Mutating a minibinder against a Curtobacterium DUF4265 protein

The target was a DUF4265 domain-containing protein from Curtobacterium.

Target sequence: MKTDVTDWYLVADWDARPESADVIAARLVDASAAIEVALPVFDGIWTVKDLNVDSADERSWSGLVGSSPYKVDGVAEPARGFTLSLASVISGGSMLHASVTAGAALQTIINKPNEFVLDFRARHFGEAVEIDLPIPADERFRDLGMRIKSIWDASDLRVEFG

Starting binder: MIDERLKRLYRKVEHKARRLAVESGLPELVQDEKFDQEVYRFAKRALEEGRGEASVEELARKVFEALAAAQ

The two are predicted to dock like this:
């Protein structure tokens, strides 16, 4: 399909729920697998803290999650869980980004403390990219969102465009 | 008291600022409370000034620039 693909993201979030790094790692493996199925341009490799990570490697995920506590004034705060940013640069300069904050045991006022975000930017450096992937209105994209919500046992799912 | 407009604007600015940090090679900026505080500060100020969701990209850039400058 030849089109200008716009930016989009989906967000699954949930209330306070303590989770171990190992449980979060297992969910990251499952989420990555669902993403690979839905987005053929994703090759199953994330860049995390400048390291390439095989998204199926649960042990690597456990180590990365466990070494990424959410911090308050530079100090790890166990009740706030873990947070990671994942990037995959797609051919033509498009970027697929994911982020997670999970294992937060303290509820927050402004937003839910736990979330998984999948974010796509079709234009890196201002150029349109011809990509064969689901556009935001596509049933495959909506199916991905529902799978992500299920994988994280999230209470909310939303999709935004632009 | 927190209203839903602030929650929605906060969420949008947060996600765009996260993306900017990762694309700029500074993903560690999003792993600290200071990140969340700056997103809140810019989103709240924008609403107080009568600005809405049309400002999300500008606000996200300002959040990122403020955090990057503090490095």
């Amino acid at each position: 399909m030849k089109t200008d693909v716009t930016d989009w993201y989906l967000v699954a979030d949930w209330d306070a729920r303590p989770e171990s790094a190992d449980v979060i790692a297992a969910r990251l493996v499952d989420a990555s697998a669902a993403i690979e199925v839905a987005l053929p341009v994703f090759d199953g490799i994330w860049t995390v803290k400048d390291l390439n990570v095989d998204s199926a490697d649960e042990r690597s995920w456990s180590g990365l999650v466990g070494s990424s506590p959410y911090k308050v004034d530079g100090v790890a705060e166990p009740a706030r869980g873990f947070t990671l940013s994942l990037a995959s640069v797609i051919s033509g300069g498009s970027m697929l980004h994911a982020s997670v904050t999970a294992g937060a045991a303290l509820q927050t006022i402004i937003n839910k403390p736990n979330e998984f975000v999948l974010d796509f930017r079709a234009r890196h450096f201002g150029e349109a990219v011809e990509i064969d992937l689901p556009i935001p209105a596509d049933e495959r994209f909506r199916d991905l969102g529902m799978r992500i919500k299920s994988i994280w046992d999230a209470s909310d799912l939303r999709v935004e465009f632009g | 008291m927190i209203d839903e407009r602030l929650k929605r604007l906060y969420r949008k600015v947060e996600h765009k600022a996260r993306r900017l940090a990762v694309e700029s090679g500074l993903p560690e900026l999003v792993q600290d409370e200071k990140f969340d505080q700056e997103v809140y500060r810019f989103a709240k100020r924008a609403l107080e000034e009568g600005r809405g969701e049309a400002s999300v990209e500008e606000l996200a850039r300002k959040v990122f620039e403020a955090l990057a400058a503090a490095q």

All structures, and all verdicts on whether binding rose, fell or held, were computed rather than measured.

1. When arginine 19 was mutated to proline, the binder's predicted affinity rose. In the first helix, the arginine had formed salt bridges with target Asp7 and Asp119 but pressed against the similarly charged Arg121. Proline rested on target His97 and Arg123 instead, so relief from repulsion may have outweighed the lost bridges. This candidate became the reference for the next mutations.

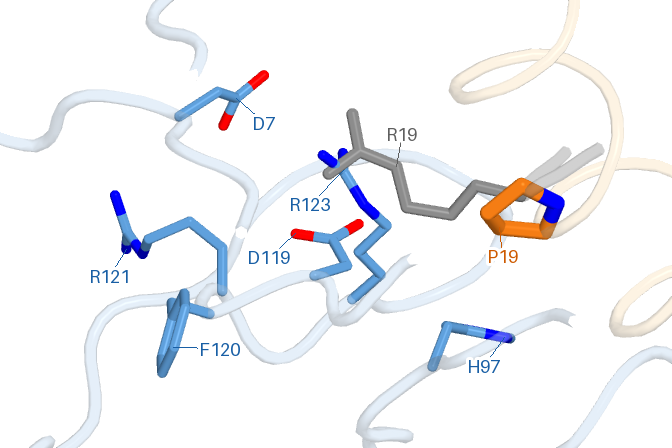
Arginine 19 (gray, old) to proline (orange, new), with target residues including His97, Asp119 and Arg121 in blue. Only one of the repeated predictions is pictured each time, with dashes for its possible hydrogen bonds; the discussion ignores those that don't recur across predictions.

2. Bearing lysine 12 to leucine and histidine 15 to tyrosine, the binder was predicted to bind more strongly. Tyr15 kept histidine's contacts with target strand residues Tyr9 and Val117, reached Val11 and hydrogen-bonded to Glu115. Leu12 only grazed the target, giving up lysine's hydrogen bond to the Phe161 backbone. Both mutations were carried forward.

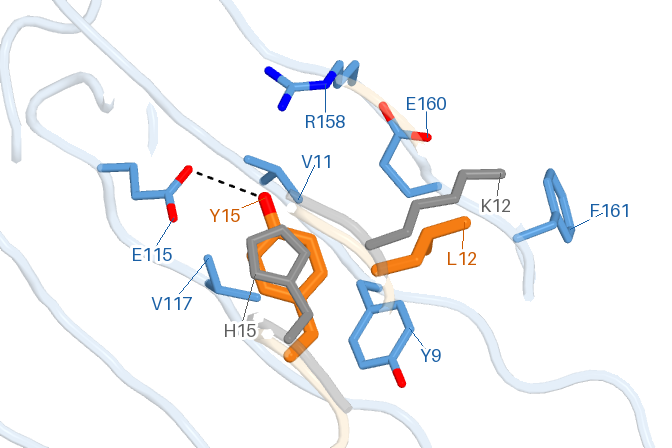
Lysine 12 to leucine and histidine 15 to tyrosine, near target Tyr9, Glu115 and Phe161.

3. Benchmarked against the reference, a candidate with tyrosine 10 to proline, arginine 11 to glutamine and leucine 12 to glutamate ranked far lower for predicted binding. Tyr10 had leaned on target Ile110. Proline may have disrupted the helix here, but the binder could not be placed reliably enough to tell.

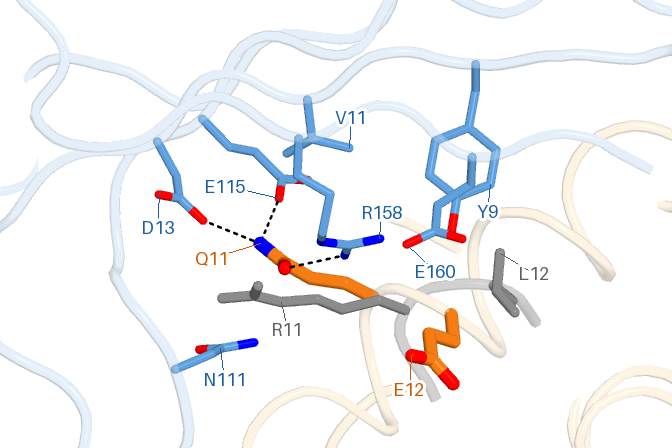
Arginine 11 to glutamine and leucine 12 to glutamate, near target Arg158 and Glu160.

4. With tyrosine 15 changed to phenylalanine, the binder was expected to bind far less strongly. The ring still met target Tyr9, Val11 and Val117, but without its hydroxyl it could not hydrogen-bond to Glu115. That bond therefore appeared important.

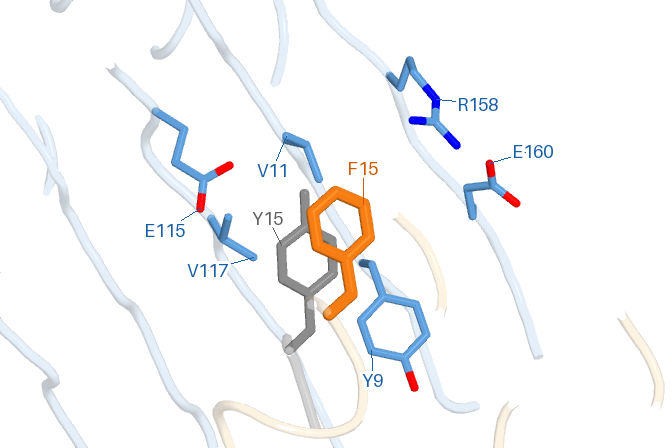
Tyrosine 15 to phenylalanine, beside target Tyr9, Val11, Glu115 and Val117.

5. Modelled engagement of the target stayed about the same after glutamate 14 to aspartate. The shorter acid retained both the salt bridge to target Lys112 and the unfavorable proximity to Glu115, which probably left the balance of charges intact. The reference kept glutamate.

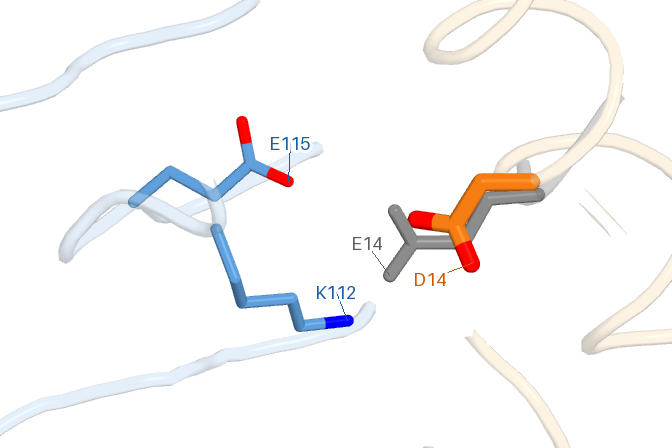
Glutamate 14 to aspartate, beside target Lys112 and Glu115.

6. Mutating tyrosine 15 to isoleucine rendered the binder far less potent in the predictions. Like phenylalanine, isoleucine covered target Tyr9, Val11 and Val117 but offered Glu115 no partner. Hydrophobic contact alone again seemed insufficient.

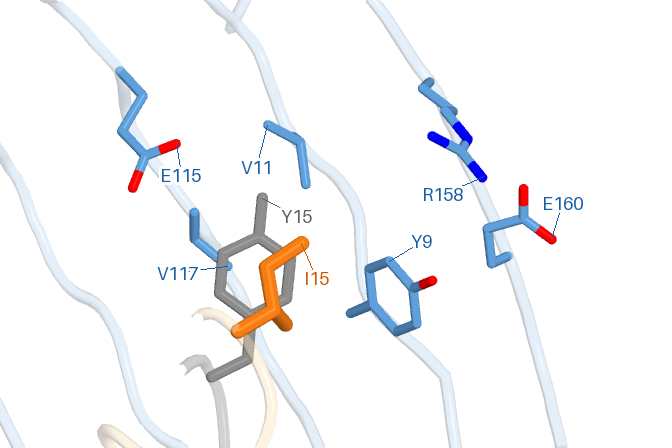
Tyrosine 15 to isoleucine, among target Tyr9, Val11, Glu115 and Val117.

7. When isoleucine 2 to valine, leucine 12 to phenylalanine and proline 19 to isoleucine went in together, predicted affinity fell sharply. In the reference, Ile2 had touched target Ile110, and Pro19 target His97. No dependable bound arrangement emerged, so contacts could not explain the drop.

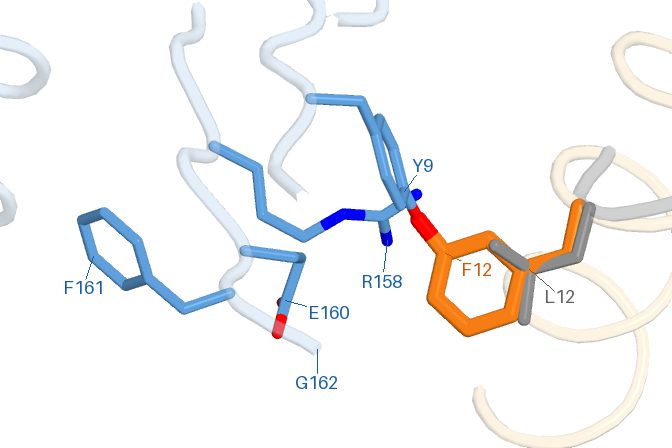
Leucine 12 to phenylalanine, near target Tyr9, Glu160 and Phe161.

8. Carrying tyrosine 10 to arginine and glutamate 14 to glutamine, the binder was computed to bind much more weakly. The aromatic contact with target Ile110 and the salt bridge to target Lys112 both vanished, and neither replacement found a lasting partner. Either loss could have mattered.

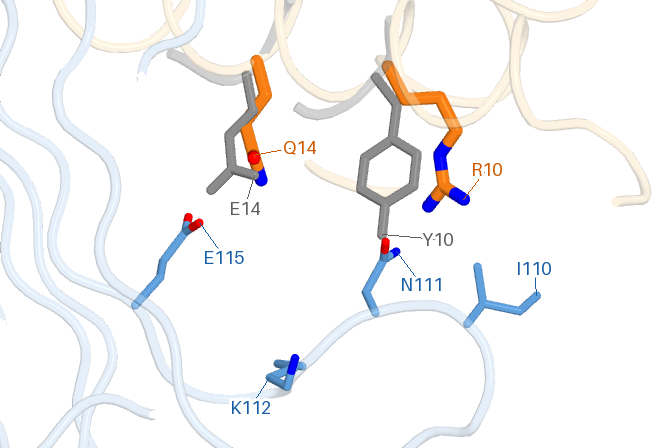
Tyrosine 10 to arginine and glutamate 14 to glutamine, near target Ile110 and Lys112.

9. Set against the reference, the combination of glutamate 28 to aspartate, tyrosine 40 to leucine and alanine 68 to lysine ranked higher for predicted binding. In the third helix, Leu40 took over tyrosine's nonpolar contact with target Ile110. Asp28, in the second, just brushed target Lys49, while Lys68, in the fourth, had no regular target partner. These contacts did not explain the gain, but all three mutations joined the reference.

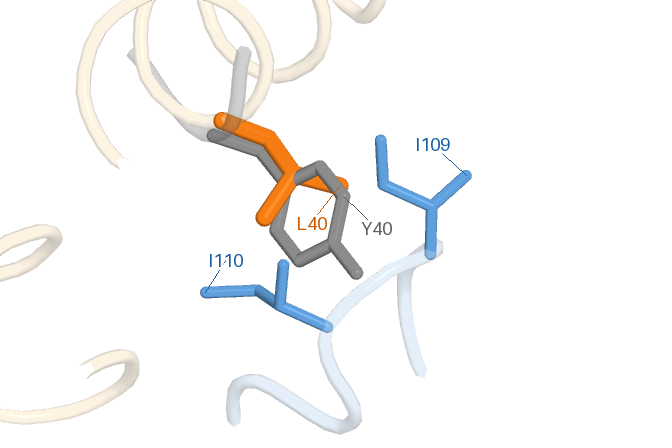
Tyrosine 40 to leucine, beside target Ile109 and Ile110.

10. Once given isoleucine 2 to methionine, glutamate 33 to glutamine and valine 56 to serine, the binder was expected to bind more strongly. Gln33, in the third helix, preserved glutamate's backbone hydrogen bonds and packing along the target's Tyr70 to Val72 loop. Met2 made no consistent contact, and Ser56 skimmed target Gly162. Binder Glu57 no longer sat near the like-charged target Asp7, which may have helped. This became the reference.

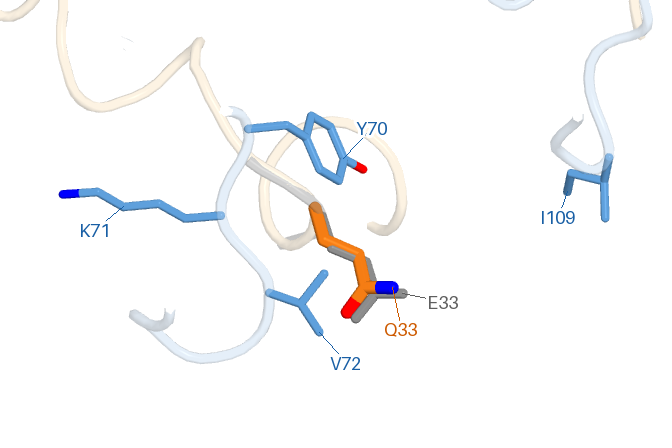
Glutamate 33 to glutamine, beside target Tyr70, Lys71 and Val72.

11. Predicted engagement waned steeply with proline 19 to arginine, glutamate 23 to aspartate and glutamate 57 to aspartate. Arg19 regained its bridge to target Asp119, but the shorter Asp23 kept only a hydrogen bond to target His97, losing its packing there and on Met95 and Phe125. Asp57 had no stable target partner. Binder Tyr15 also lost its bond to target Glu115, another plausible cost.

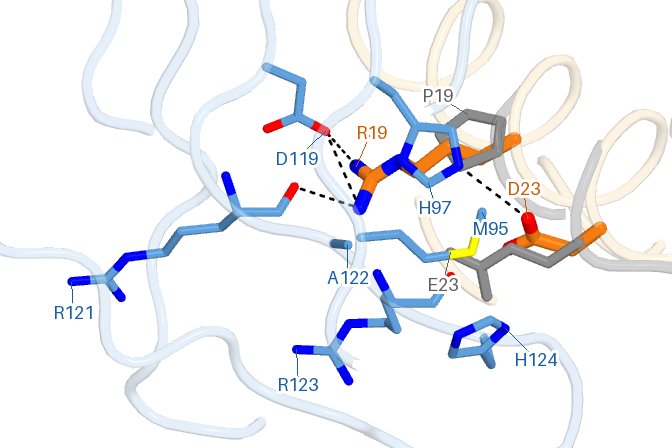
Proline 19 to arginine and glutamate 23 to aspartate, near target Met95, His97 and Asp119.

12. Lysine 16 to arginine made the binder far less potent, by prediction, than the reference. Both side chains hydrogen-bonded to the target's Gly162 backbone, but lysine paired with target Asp7, whereas arginine lay against target Arg121. A conservative mutation had apparently traded attraction for repulsion.

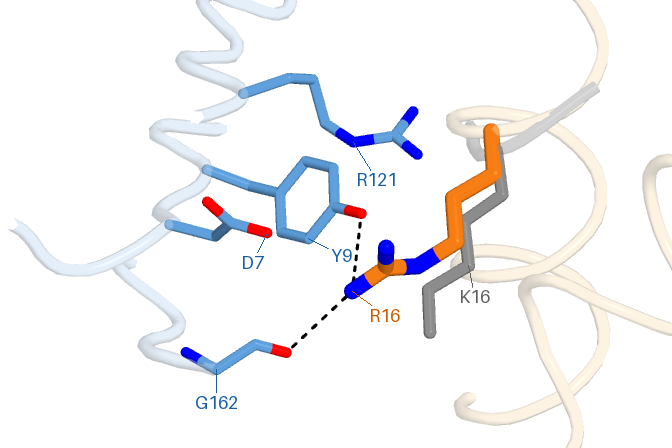
Lysine 16 to arginine, among target Asp7, Arg121 and Gly162.

13. When methionine 2 was returned to isoleucine, predicted affinity roughly held. Neither side chain at this loop position engaged the target consistently, which suggested that methionine had not driven the gain in candidate 10. The reference retained Met2.

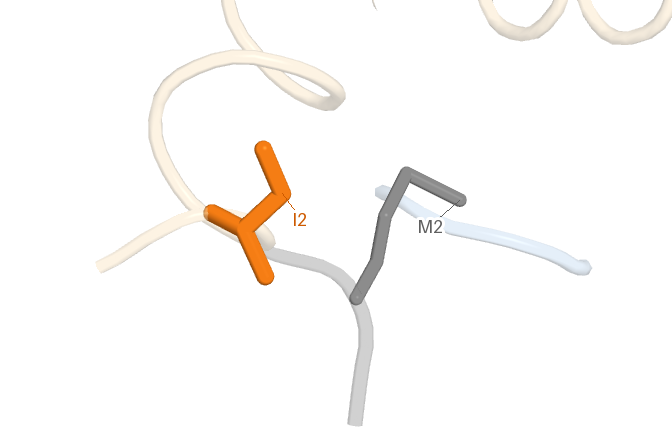
Methionine 2 to isoleucine, with the old binder overlaid on the new pose and no target residue near enough to draw.

14. Bearing arginine 8 to glutamate and glutamate 23 to valine, the binder was predicted to bind far less strongly. Arg8 had bridged to target Glu160 and hydrogen-bonded to the Phe161 backbone, while Glu8 paired with target Arg158 instead. Val23 still touched target Met95 and Phe125 but lost His97, to which its nonpolar side chain could offer no hydrogen bond. The two effects could not be separated.

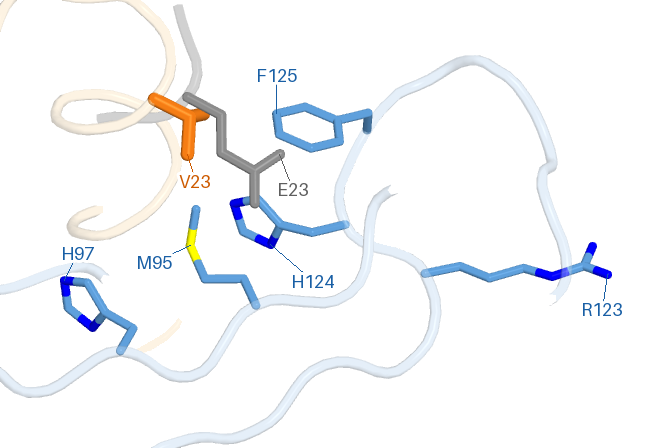
Glutamate 23 to valine, near target Met95, His97 and Phe125.

15. Compared with the reference, a candidate with arginine 8 to leucine, arginine 11 to glutamine and lysine 16 to arginine ranked far lower for computed binding. Positions 8 and 11 surrendered their bridges to target Glu160, leaving Leu8 grazing target Arg158 and Gln11 hydrogen-bonded to it. Arg16 again approached target Arg121, and given candidate 12, that mutation alone might have sufficed.

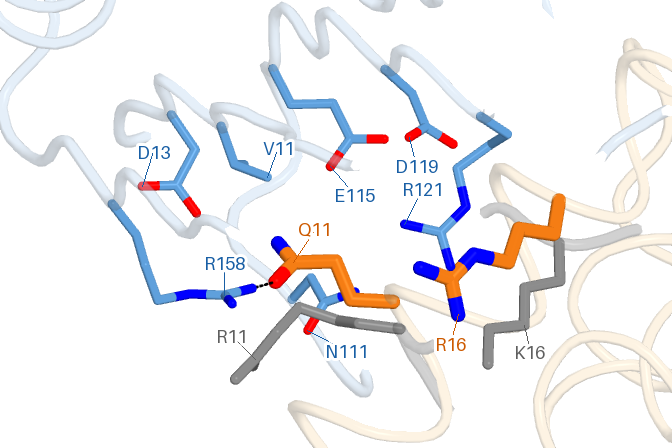
Arginine 11 to glutamine and lysine 16 to arginine, near target Arg121 and Arg158.

16. With serine 24 to asparagine, glutamine 33 to glutamate and glutamate 57 to aspartate, the binder was expected to bind about as strongly as before. Asn24 found no lasting target contact, and Asp57 came near target Asp7. Glu33 kept the packing on target Tyr70 and Val72 and the backbone pairing with Lys71, neither of which requires a particular charge. The reference stood.

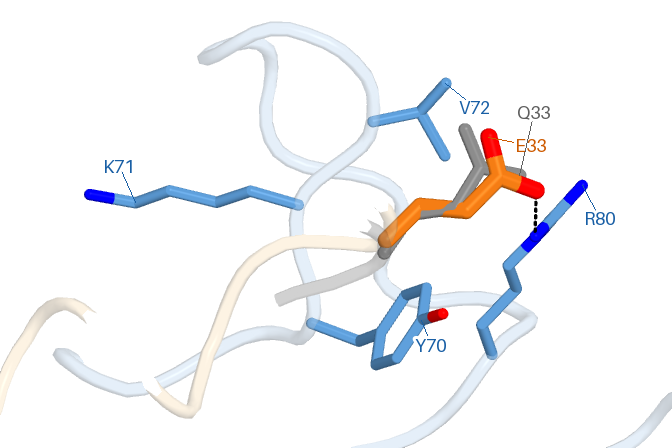
Glutamine 33 to glutamate, beside target Tyr70, Lys71 and Val72.

17. After arginine 11 to methionine, tyrosine 15 to arginine and glutamate 57 to leucine, modelled engagement waned. Met11 touched target Glu160 without a salt bridge, and Leu57 reached target Gly126. Arg15 lost target Val11 and neared the positive Arg158, but bridged to Glu115 and Glu160. Keeping a partner for Glu115 may explain why the drop was smaller than with phenylalanine or isoleucine, though the accompanying mutations blurred that comparison.

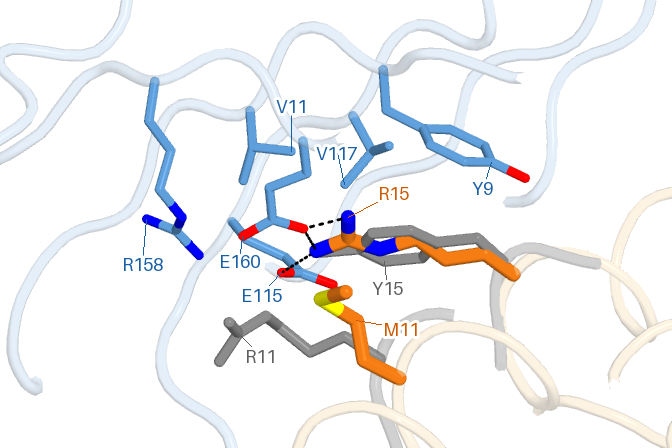
Arginine 11 to methionine and tyrosine 15 to arginine, near target Glu115, Arg158 and Glu160.

The best design was candidate 10, which accumulated the mutations of candidates 1, 2, 9 and 10. Its predicted binding was far better than the starting binder's, and its interface was modelled with confidence.

Final binder: MMDERLKRLYRLVEYKARPLAVESGLPDLVQDQKFDQEVLRFAKRALEEGRGEASSEELARKVFEALKAAQ

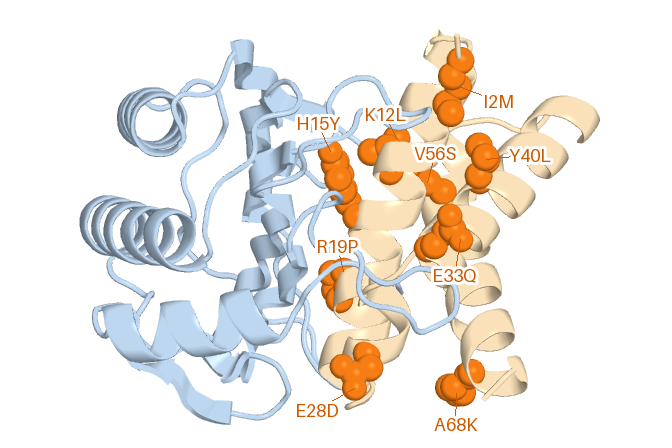
The final complex, with the target pale blue, the binder pale orange and side chains that differ from the start as orange spheres.

The predictions favored a first helix that combined packing with well-placed polar groups. The clearest preferences were tyrosine at 15, covering target Tyr9, Val11 and Val117 while bonding to Glu115; lysine at 16, reaching target Asp7; and proline over arginine at 19, against target His97. Combined mutations suggested, less firmly, arginines at 8 and 11 for target Glu160, tyrosine at 10 for target Ile110, and glutamate at 23 to span target Met95, His97 and Phe125. Position 33 held the target's Tyr70 loop as either glutamine or glutamate, and position 14 accepted either acid. The predictions argued against purely hydrophobic residues at 15, arginines beside target Arg121 and, more tentatively, shorter side chains at 23 or the loss of positive charge near target Glu160.